A binder for this site on a VRR-NUC domain-containing protein faces a mixed chemical problem. Greasy side chains lie among acidic and basic ones, across helices, loops and a short strand. Covering the greasy parts can pay, but any charge or backbone group stripped of water needs a new partner.

The target sequence: MATTTMPIPTESVEQQILFRWARMQRCRYPELDLLYHIPNGGSRKKAEAGRFKAEGVKAGIPDIFLPVPRDQYHGLYIELKRTKGGRISPEQVMWMEALTKQGYCCAVCKGHEAAIKVILDYLEGRDDWIWAYALQAGREDNR

The starting nanobody: EVQLVESGGGVVQPGGSLRLSCVASRIKVSVFNMAWYRQTPGNQRDWLATIKVKGKTNYADSVKGRFTVSRDNAKNTVYLQMNSLRPEDTALYYCRDNNLGYWGQGTLVTVSS

Predicted starting complex, target first:
């Protein structure tokens, strides 16, 4: 059979697609030059994990940051998940609560399509729509 | 983990009122945008109302003036006050944390004579 069953892309694949999109869109949205990935762990080797922690890498912080103010927000944090599965840990909830109290917008996005929608809604000042698009665009598998 | 539990649904006559509650655990409703949706069979969930972190509220045109979203941070609860209910308001009503993407199980509202 020539057609293979496509696995659900990893968070890393989703993130790479998102940043490729951001690079392609910078002429229209120059603010996307400021979109970047926040390292938050990922090494299983004890020596590397210890070095990252000593250098200030923190587990549970959202994956992606757009340090561009809009409306009442100082910037946008995105926790990027696979399109299916992916639970939000208690540590991730604690981070997003703390960041929101500091005036940042936080959103969980299932897949790059949801993240793109949230970023565009944020940049265009459509904060009333950010949350609906993030889950709707990411998948409706909770139904 | 994060859980939202809706209650207060039931049967009511046209023109009546109901107050729905959504009790949250493992998150604080005060620090996220909380929203209400409803769903009729065979249709997608329709957004109804949002209450934002700073207290600003937004409503779908279909319910504006009839429904009011509010929250009680001490009880970690979000409310939907529904007045002047119509048969077309019959639906399964859901609470959602719009930042984290969690849904409640829903509470059924039936408006009929």
């Amino acid at each position: 059979m020539a057609t293979t069953t496509m696995p659900i892309p990893t968070e890393s694949v989703e993130q790479q697609i998102l940043f490729r999109w951001a690079r392609m869109q910078r002429c229209r949205y120059p603010e996307l030059d400021l979109l970047y990935h926040i390292p938050n762990g990922g090494s299983r080797k004890k020596a590397e994990a210890g070095r990252f922690k000593a250098e200030g890498v923190k587990a549970g912080i959202p994956d992606i940051f757009l340090p561009v103010p809009r409306d009442q927000y100082h910037g946008l944090y995105i926790e990027l998940k696979r399109t299916k599965g992916g639970r939000i840990s208690p540590e991730q909830v604690m981070w997003m609560e703390a960041l929101t109290k500091q005036g940042y917008c936080c959103a969980v996005c299932k897949g790059h399509e949801a993240a793109i929608k949230v970023i565009l809604d944020y940049l265009e000042g459509r904060d009333d729509w950010i949350w609906a698009y993030a889950l709707q665009a990411g998948r409706e598998d909770n139904r | 983990e994060v859980q939202l539990v809706e209650s207060g649904g039931g049967v009511v006559q046209p023109g009546g009122s109901l107050r729905l509650s959504c009790v949250a655990s493992r998150i604080k409703v005060s620090v996220f945008n909380m929203a209400w949706y409803r769903q009729t069979p065979g249709n997608q969930r329709d957004w109804l109302a949002t209450i934002k972190v700073k207290g600003k509220t937004n409503y779908a045109d279909s319910v504006k003036g009839r429904f009011t979203v509010s929250r009680d941070n001490a009880k970690n609860t979000v409310y939907l006050q529904m007045n002047s209910l119509r048969p077309e308001d019959t639906a399964l009503y859901y609470c959602r944390d719009n930042n984290l993407g969690y849904w409640g199980q829903g509470t059924l509202v039936t408006v009929s004579s």

Residues are numbered sequentially along each chain, not by an antibody scheme. Every structure and binding effect here is computed rather than measured.

At the start, the nanobody's first binding loop, CDR1, meets the helix carrying target E97 and K101. CDR2 reaches target D127 and D128, while CDR3 touches target I88 and the strand from C106 to V108. Each mutant is built on, and compared with, the current lead, meaning the best design so far.

What does L100V/Y102H do in CDR3?

Result: Predicted binding is far weaker. In the current lead, both binder residues rest against target I88; L100 also touches target M96, and Y102 hydrogen-bonds to the I88 backbone. The mutant cannot be placed reliably, and neither edit can be blamed alone.

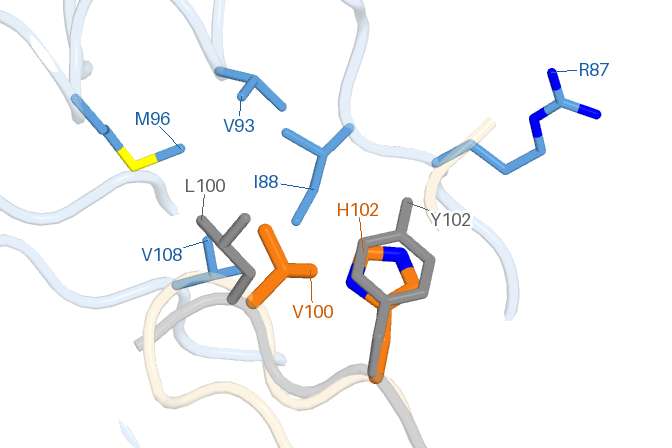
L100V/Y102H overlaid on the earlier pose near target I88, V93 and M96, with old side chains gray, new ones orange and target residues blue. Throughout, dashed lines are the polar contacts of just the one model drawn; the description keeps to bonds found in a majority of the models.

How does K28E/K54G, spanning CDR1 and CDR2, fare?

Result: It ranks higher and becomes the current lead. Binder K28 holds a positive charge near target K101. Glutamate turns that repulsion into a salt bridge and keeps the backbone hydrogen bond to target E97. Position 54 makes no lasting contact either way, so the charge reversal is the likelier cause, though it is not tested alone. A few contacts with target D128 and W131 are lost.

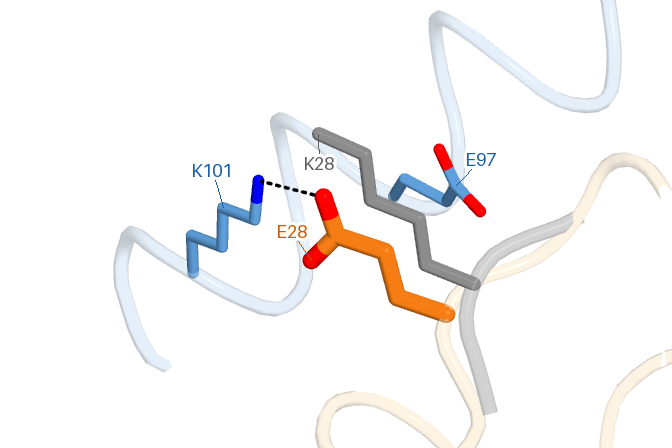
K28E beside target E97 and K101.

What if CDR3 takes a charge, with L100R?

Result: The edit is predicted to impair binding severely. Binder L100 nestles among target I88, V93 and M96, and no dependable pose emerges with arginine. That nonpolar patch probably offers nothing to repay burying a charge.

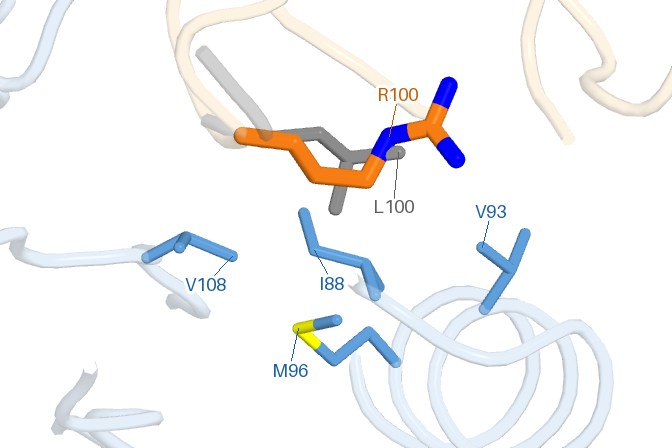
L100R overlaid on the earlier pose, with target I88, V93, M96 and V108.

And arginine next door, with N99R?

Result: This mutant ranks far lower. Binder N99 hydrogen-bonds to the backbone of target C106, while its own backbone pairs with target V108. The mutant's placement is uncertain, but arginine is plausibly too long to reproduce asparagine's close approach to the strand.

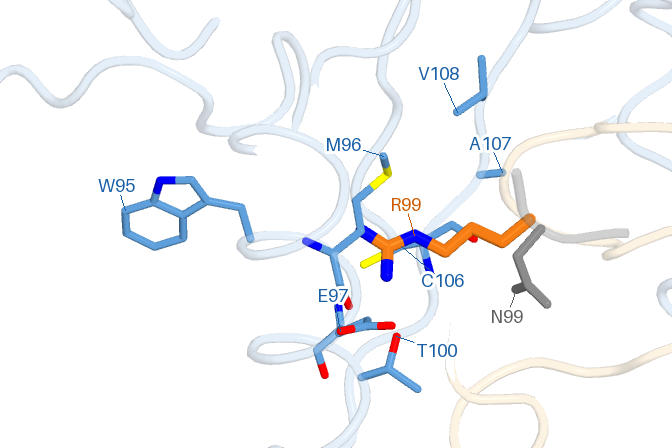
N99R overlaid on the earlier pose, near target M96, T100, C106 and V108.

What comes of T50L/N99I, in CDR2 and CDR3?

Result: Predicted binding is much weaker, with no trustworthy pose. Binder T50 has no persistent target contact to lose, whereas isoleucine at 99 cannot make the side-chain hydrogen bond to target C106. That points toward N99I without clearing T50L.

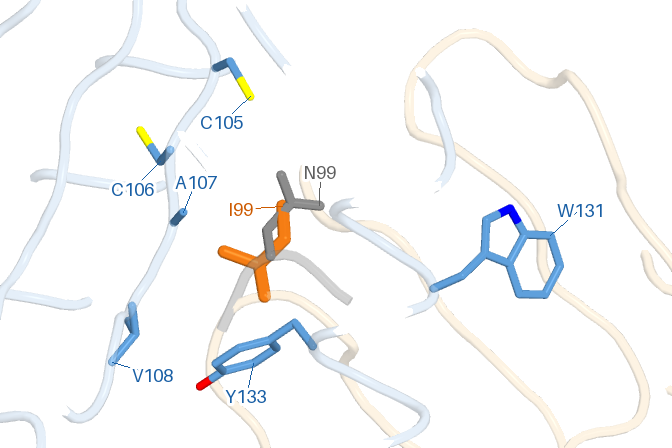
N99I with target C106, V108, W131 and Y133.

How does F32M play out in CDR1?

Result: The mutant is predicted to bind more weakly. Binder F32 lies against target M96 and E97, and methionine keeps only the E97 contact. A broad, rigid ring seems to cover this helix better than a flexible chain.

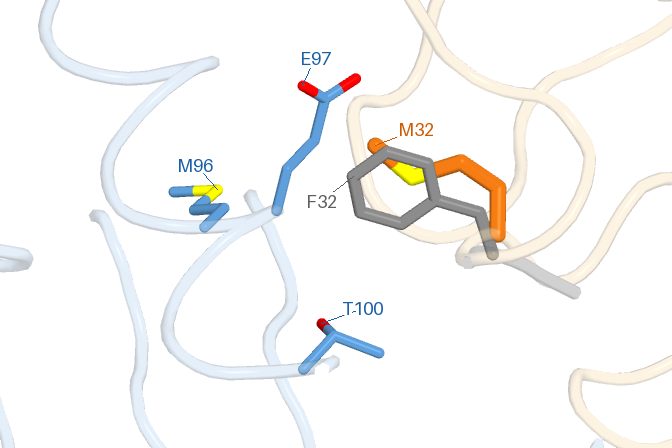
F32M beside target M96, E97 and T100.

What does L100V do by itself?

Result: It ranks lower. Valine still touches target I88 but loses V93 and M96, and a new contact between binder R96 and target A134 does not make up for it. Valine is nonpolar but one carbon shorter than leucine, which suggests that reach matters here.

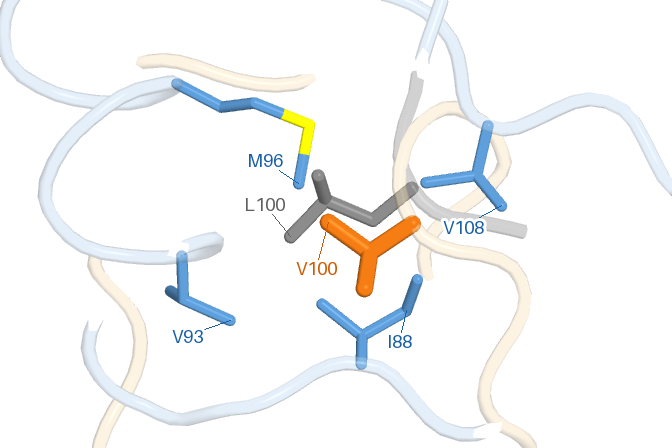
L100V with target I88, V93, M96 and V108.

What happens with R96I, at the base of CDR3?

Result: Predicted binding is about the same, and the current lead stays. Binder R96 only grazes target W131, A132, Y133 and L135. With isoleucine, the pose shifts and this position has no stable contact, so the arginine appears to contribute little.

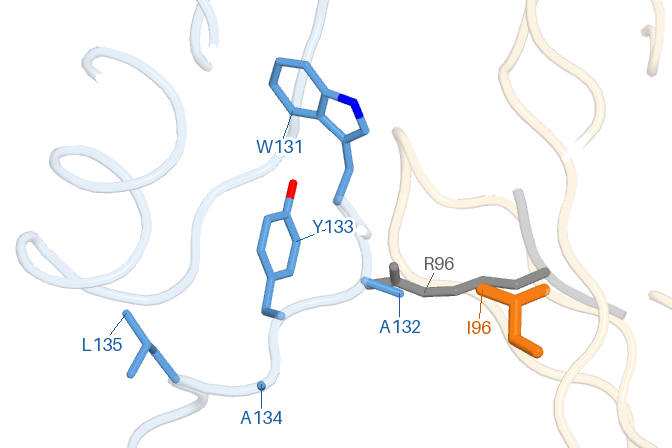
R96I near target W131 through L135.

Where does E28W, in CDR1, leave the design?

Result: It ranks far lower. Binder E28 has a salt bridge to target K101 and a backbone hydrogen bond to target E97. Tryptophan cannot form the bridge, and its bulk may suit this charged spot poorly, though there is no reliable pose to confirm that.

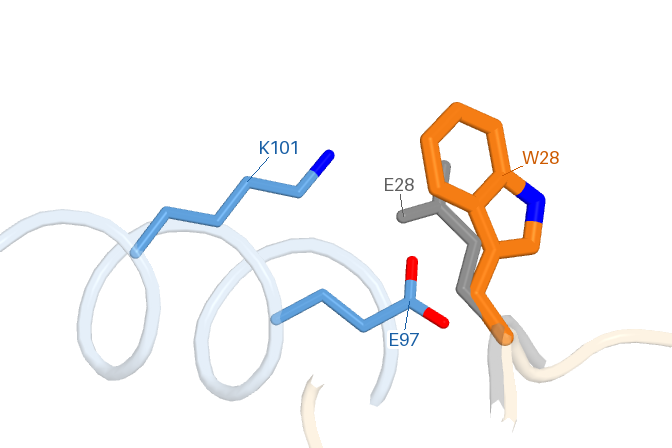
E28W overlaid on the earlier pose beside target E97 and K101.

What about N33D/N99R, across CDR1 and CDR3?

Result: The pair is predicted to impair binding. Binder N33 only brushes target Y73 and W131, and D33 holds no lasting contact. Binder R99 keeps the backbone pairing with target V108, hydrogen-bonds to target Y73 and forms a salt bridge with target D127, while binder Y37 gains contact with target L135. Yet R99 merely leans on target C106, without the hydrogen bond. The new contacts may not repay that loss, although N33D could carry its own cost.

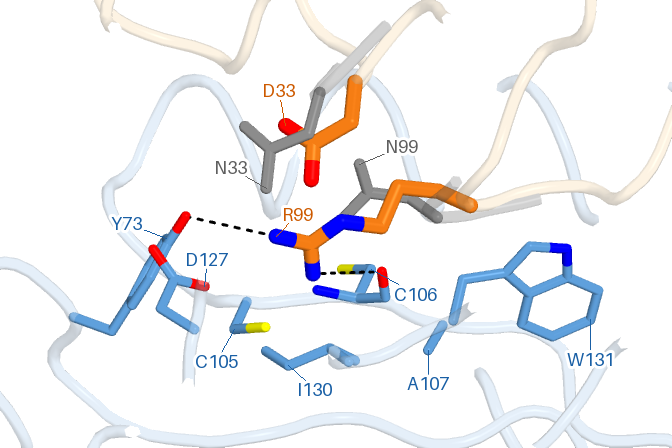
N33D/N99R with target Y73, C106, D127 and W131.

How does R26T/Y102F, also in CDR1 and CDR3, compare?

Result: The ranking is essentially unchanged, and neither edit is kept. Binder position 26 stays at the fringe, skimming target E97. F102 retains tyrosine's contact with target I88 and adds target V93, so the hydroxyl looks dispensable.

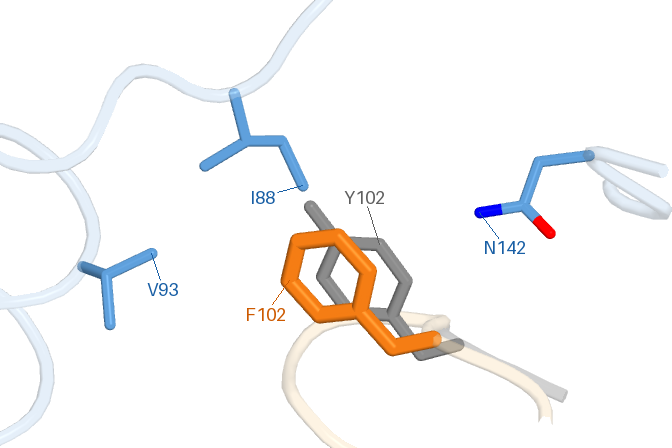
Y102F near target I88, V93 and N142.

What does methionine do at the base of CDR3, in R96M?

Result: It is predicted to improve binding, giving a new current lead. Where arginine made only glancing contact, binder M96 settles against target Y133. The pose shifts: binder W47 meets target I130, binder N33 hydrogen-bonds to target D127, and binder N98 to the backbone of target D128. Since isoleucine brought no gain, removing the charge seems insufficient. Methionine's longer, unbranched chain probably fits the aromatic ring better.

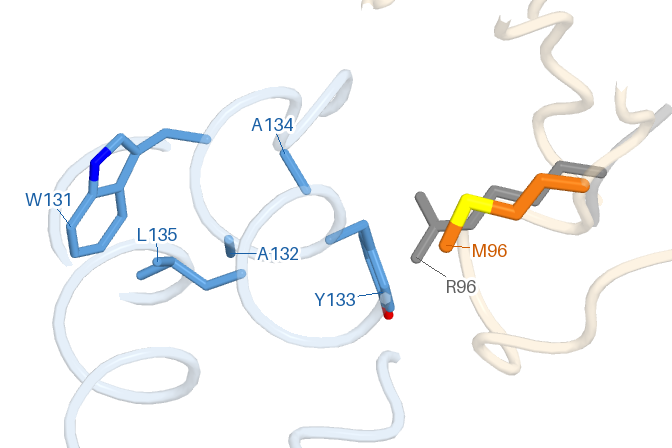
R96M near target W131 through L135, including Y133.

What follows from K52D/N58G in CDR2?

Result: Predicted binding is weaker. Binder K52 forms a salt bridge with target D127, and aspartate loses that contact, as expected of an acid facing an acidic loop. Position 58 goes from no stable contact to a faint one with target W131. In the shifted pose, binder K56 takes over the bridge, but binder N33, W47 and M96 lose their newly gained contacts. The charge reversal is the likelier culprit, though it is not isolated.

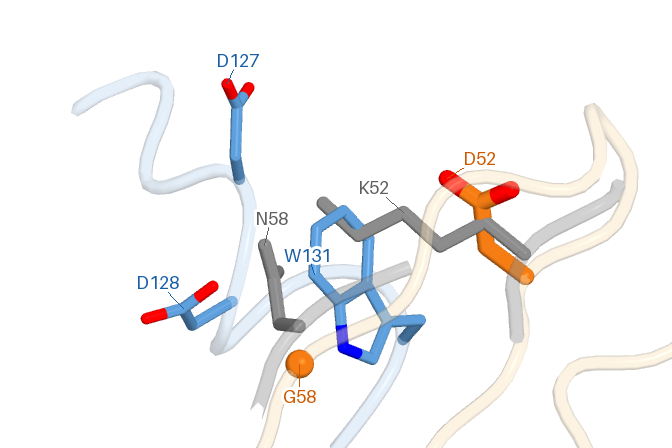
K52D/N58G with target D127, D128 and W131.

What do two aromatic rings in CDR3 do, in N98W/L100Y?

Result: The mutant is predicted to bind far more weakly, and no credible pose emerges. In the current lead, binder N98 hydrogen-bonds to the backbone of target D128 and, through its own backbone, to target Y133, while binder L100 touches target I88 and M96. Larger rings may crowd either site, but their effects cannot be separated.

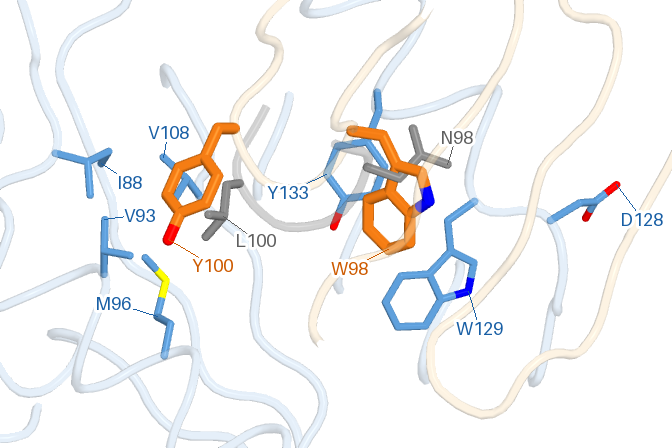
N98W/L100Y with target I88, V93, M96, D128 and Y133.

How does N99R behave now that R96M is in place?

Result: It again ranks far lower, and cannot be positioned with confidence. In the current lead, binder N99 hydrogen-bonds to target C106 and, through its backbone, to target V108 and Y133. The preference for asparagine appears to survive the change in pose.

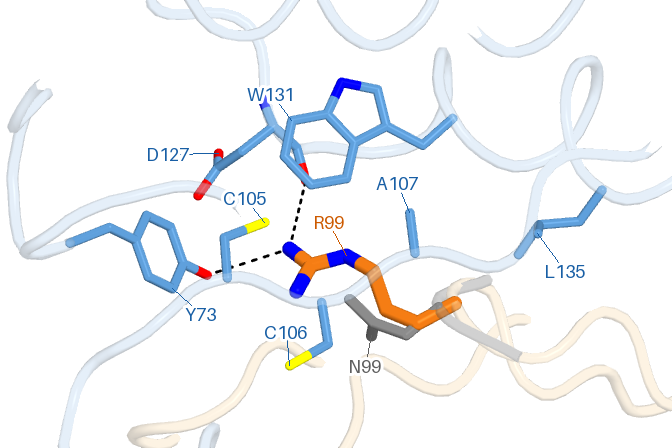
N99R with target Y73, C106, D127 and W131.

What does K52R do in CDR2?

Result: Predicted binding holds level, and the current lead keeps its lysine. Arginine retains the salt bridge to target D127, adds one to target D128 and rests against target W129, as binder W47, T50 and N58 now do. But in the shifted pose, binder N33 loses its bond to target D127, and binder M96 and N99 let go of target Y133. The gains and losses may simply cancel.

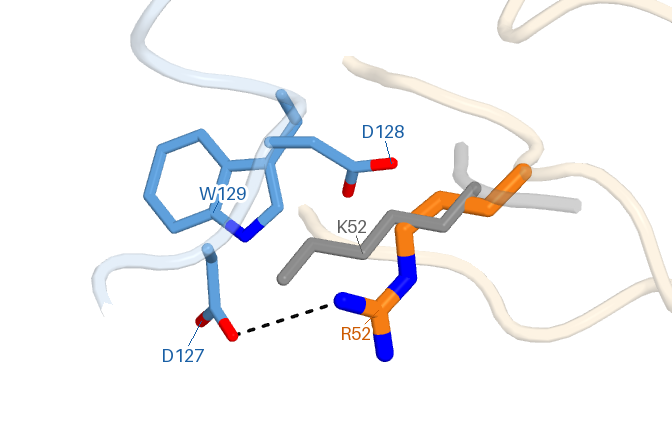
K52R beside target D127, D128 and W129.

How does V31L/Y102K, in CDR1 and CDR3, turn out?

Result: It is predicted to bind more tightly and becomes the current lead. Binder L31 touches target E97, T100 and K101, just as valine does, and binder V53 regains contact with target T100. Binder K102 gives up tyrosine's contacts with target I88. Binder E28 also loses its bridge to target K101, and binder N33 its bond to target D127. Leucine may cover the helix more fully, but the contacts do not explain the gain, and neither edit is tested alone.

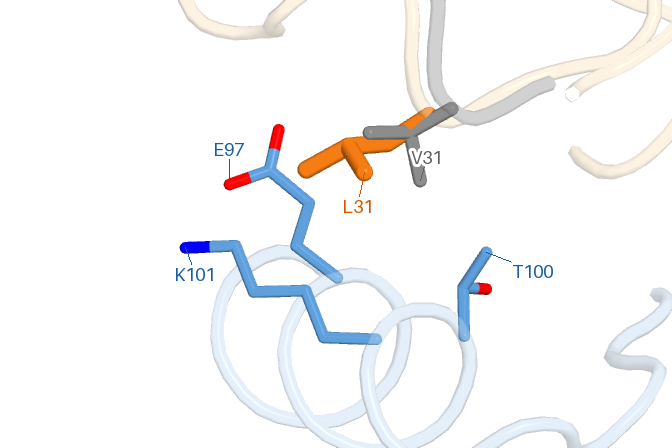
V31L beside target E97, T100 and K101.

This mutant is the best design overall. It carries K28E/V31L/K54G/R96M/Y102K, ranks far higher than the starting nanobody and has a confidently predicted interface.

The final sequence: EVQLVESGGGVVQPGGSLRLSCVASRIEVSLFNMAWYRQTPGNQRDWLATIKVGGKTNYADSVKGRFTVSRDNAKNTVYLQMNSLRPEDTALYYCMDNNLGKWGQGTLVTVSS

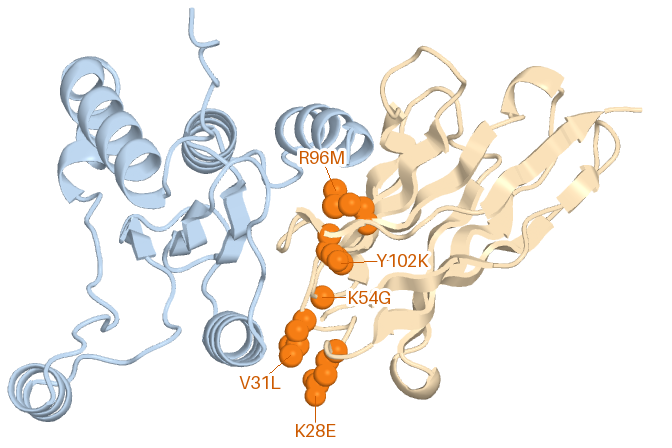
The whole final complex, with the target pale blue, the binder pale orange and the side chains that differ from the start as orange spheres.

For this target, the predictions favor a CDR3 with closely matched side chains. Binder position 99 prefers asparagine, which hydrogen-bonds along the target strand at C106 and V108. Position 100 prefers a nonpolar side chain of leucine's size near target I88, and position 96 a long, flexible, nonpolar one against target Y133. Binder N98 adds hydrogen bonds, though its role is not isolated.

Along the target helix from E97 to K101, they favor an aromatic ring at binder 32 and an aliphatic side chain at 31. Glutamate looks best of those tried at 28, perhaps mainly because it avoids repelling target K101, since the salt bridge does not last. Near target D127, binder 52 does about equally well with lysine or arginine. Position 102 need not be aromatic.

The predictions argue against arginine at binder 99 or 100, a shorter side chain at 100, methionine at 32 and tryptophan at 28. Isoleucine at 99, an acid at 52 and large rings at 98 and 100 also look unfavorable, though that evidence comes only from paired edits.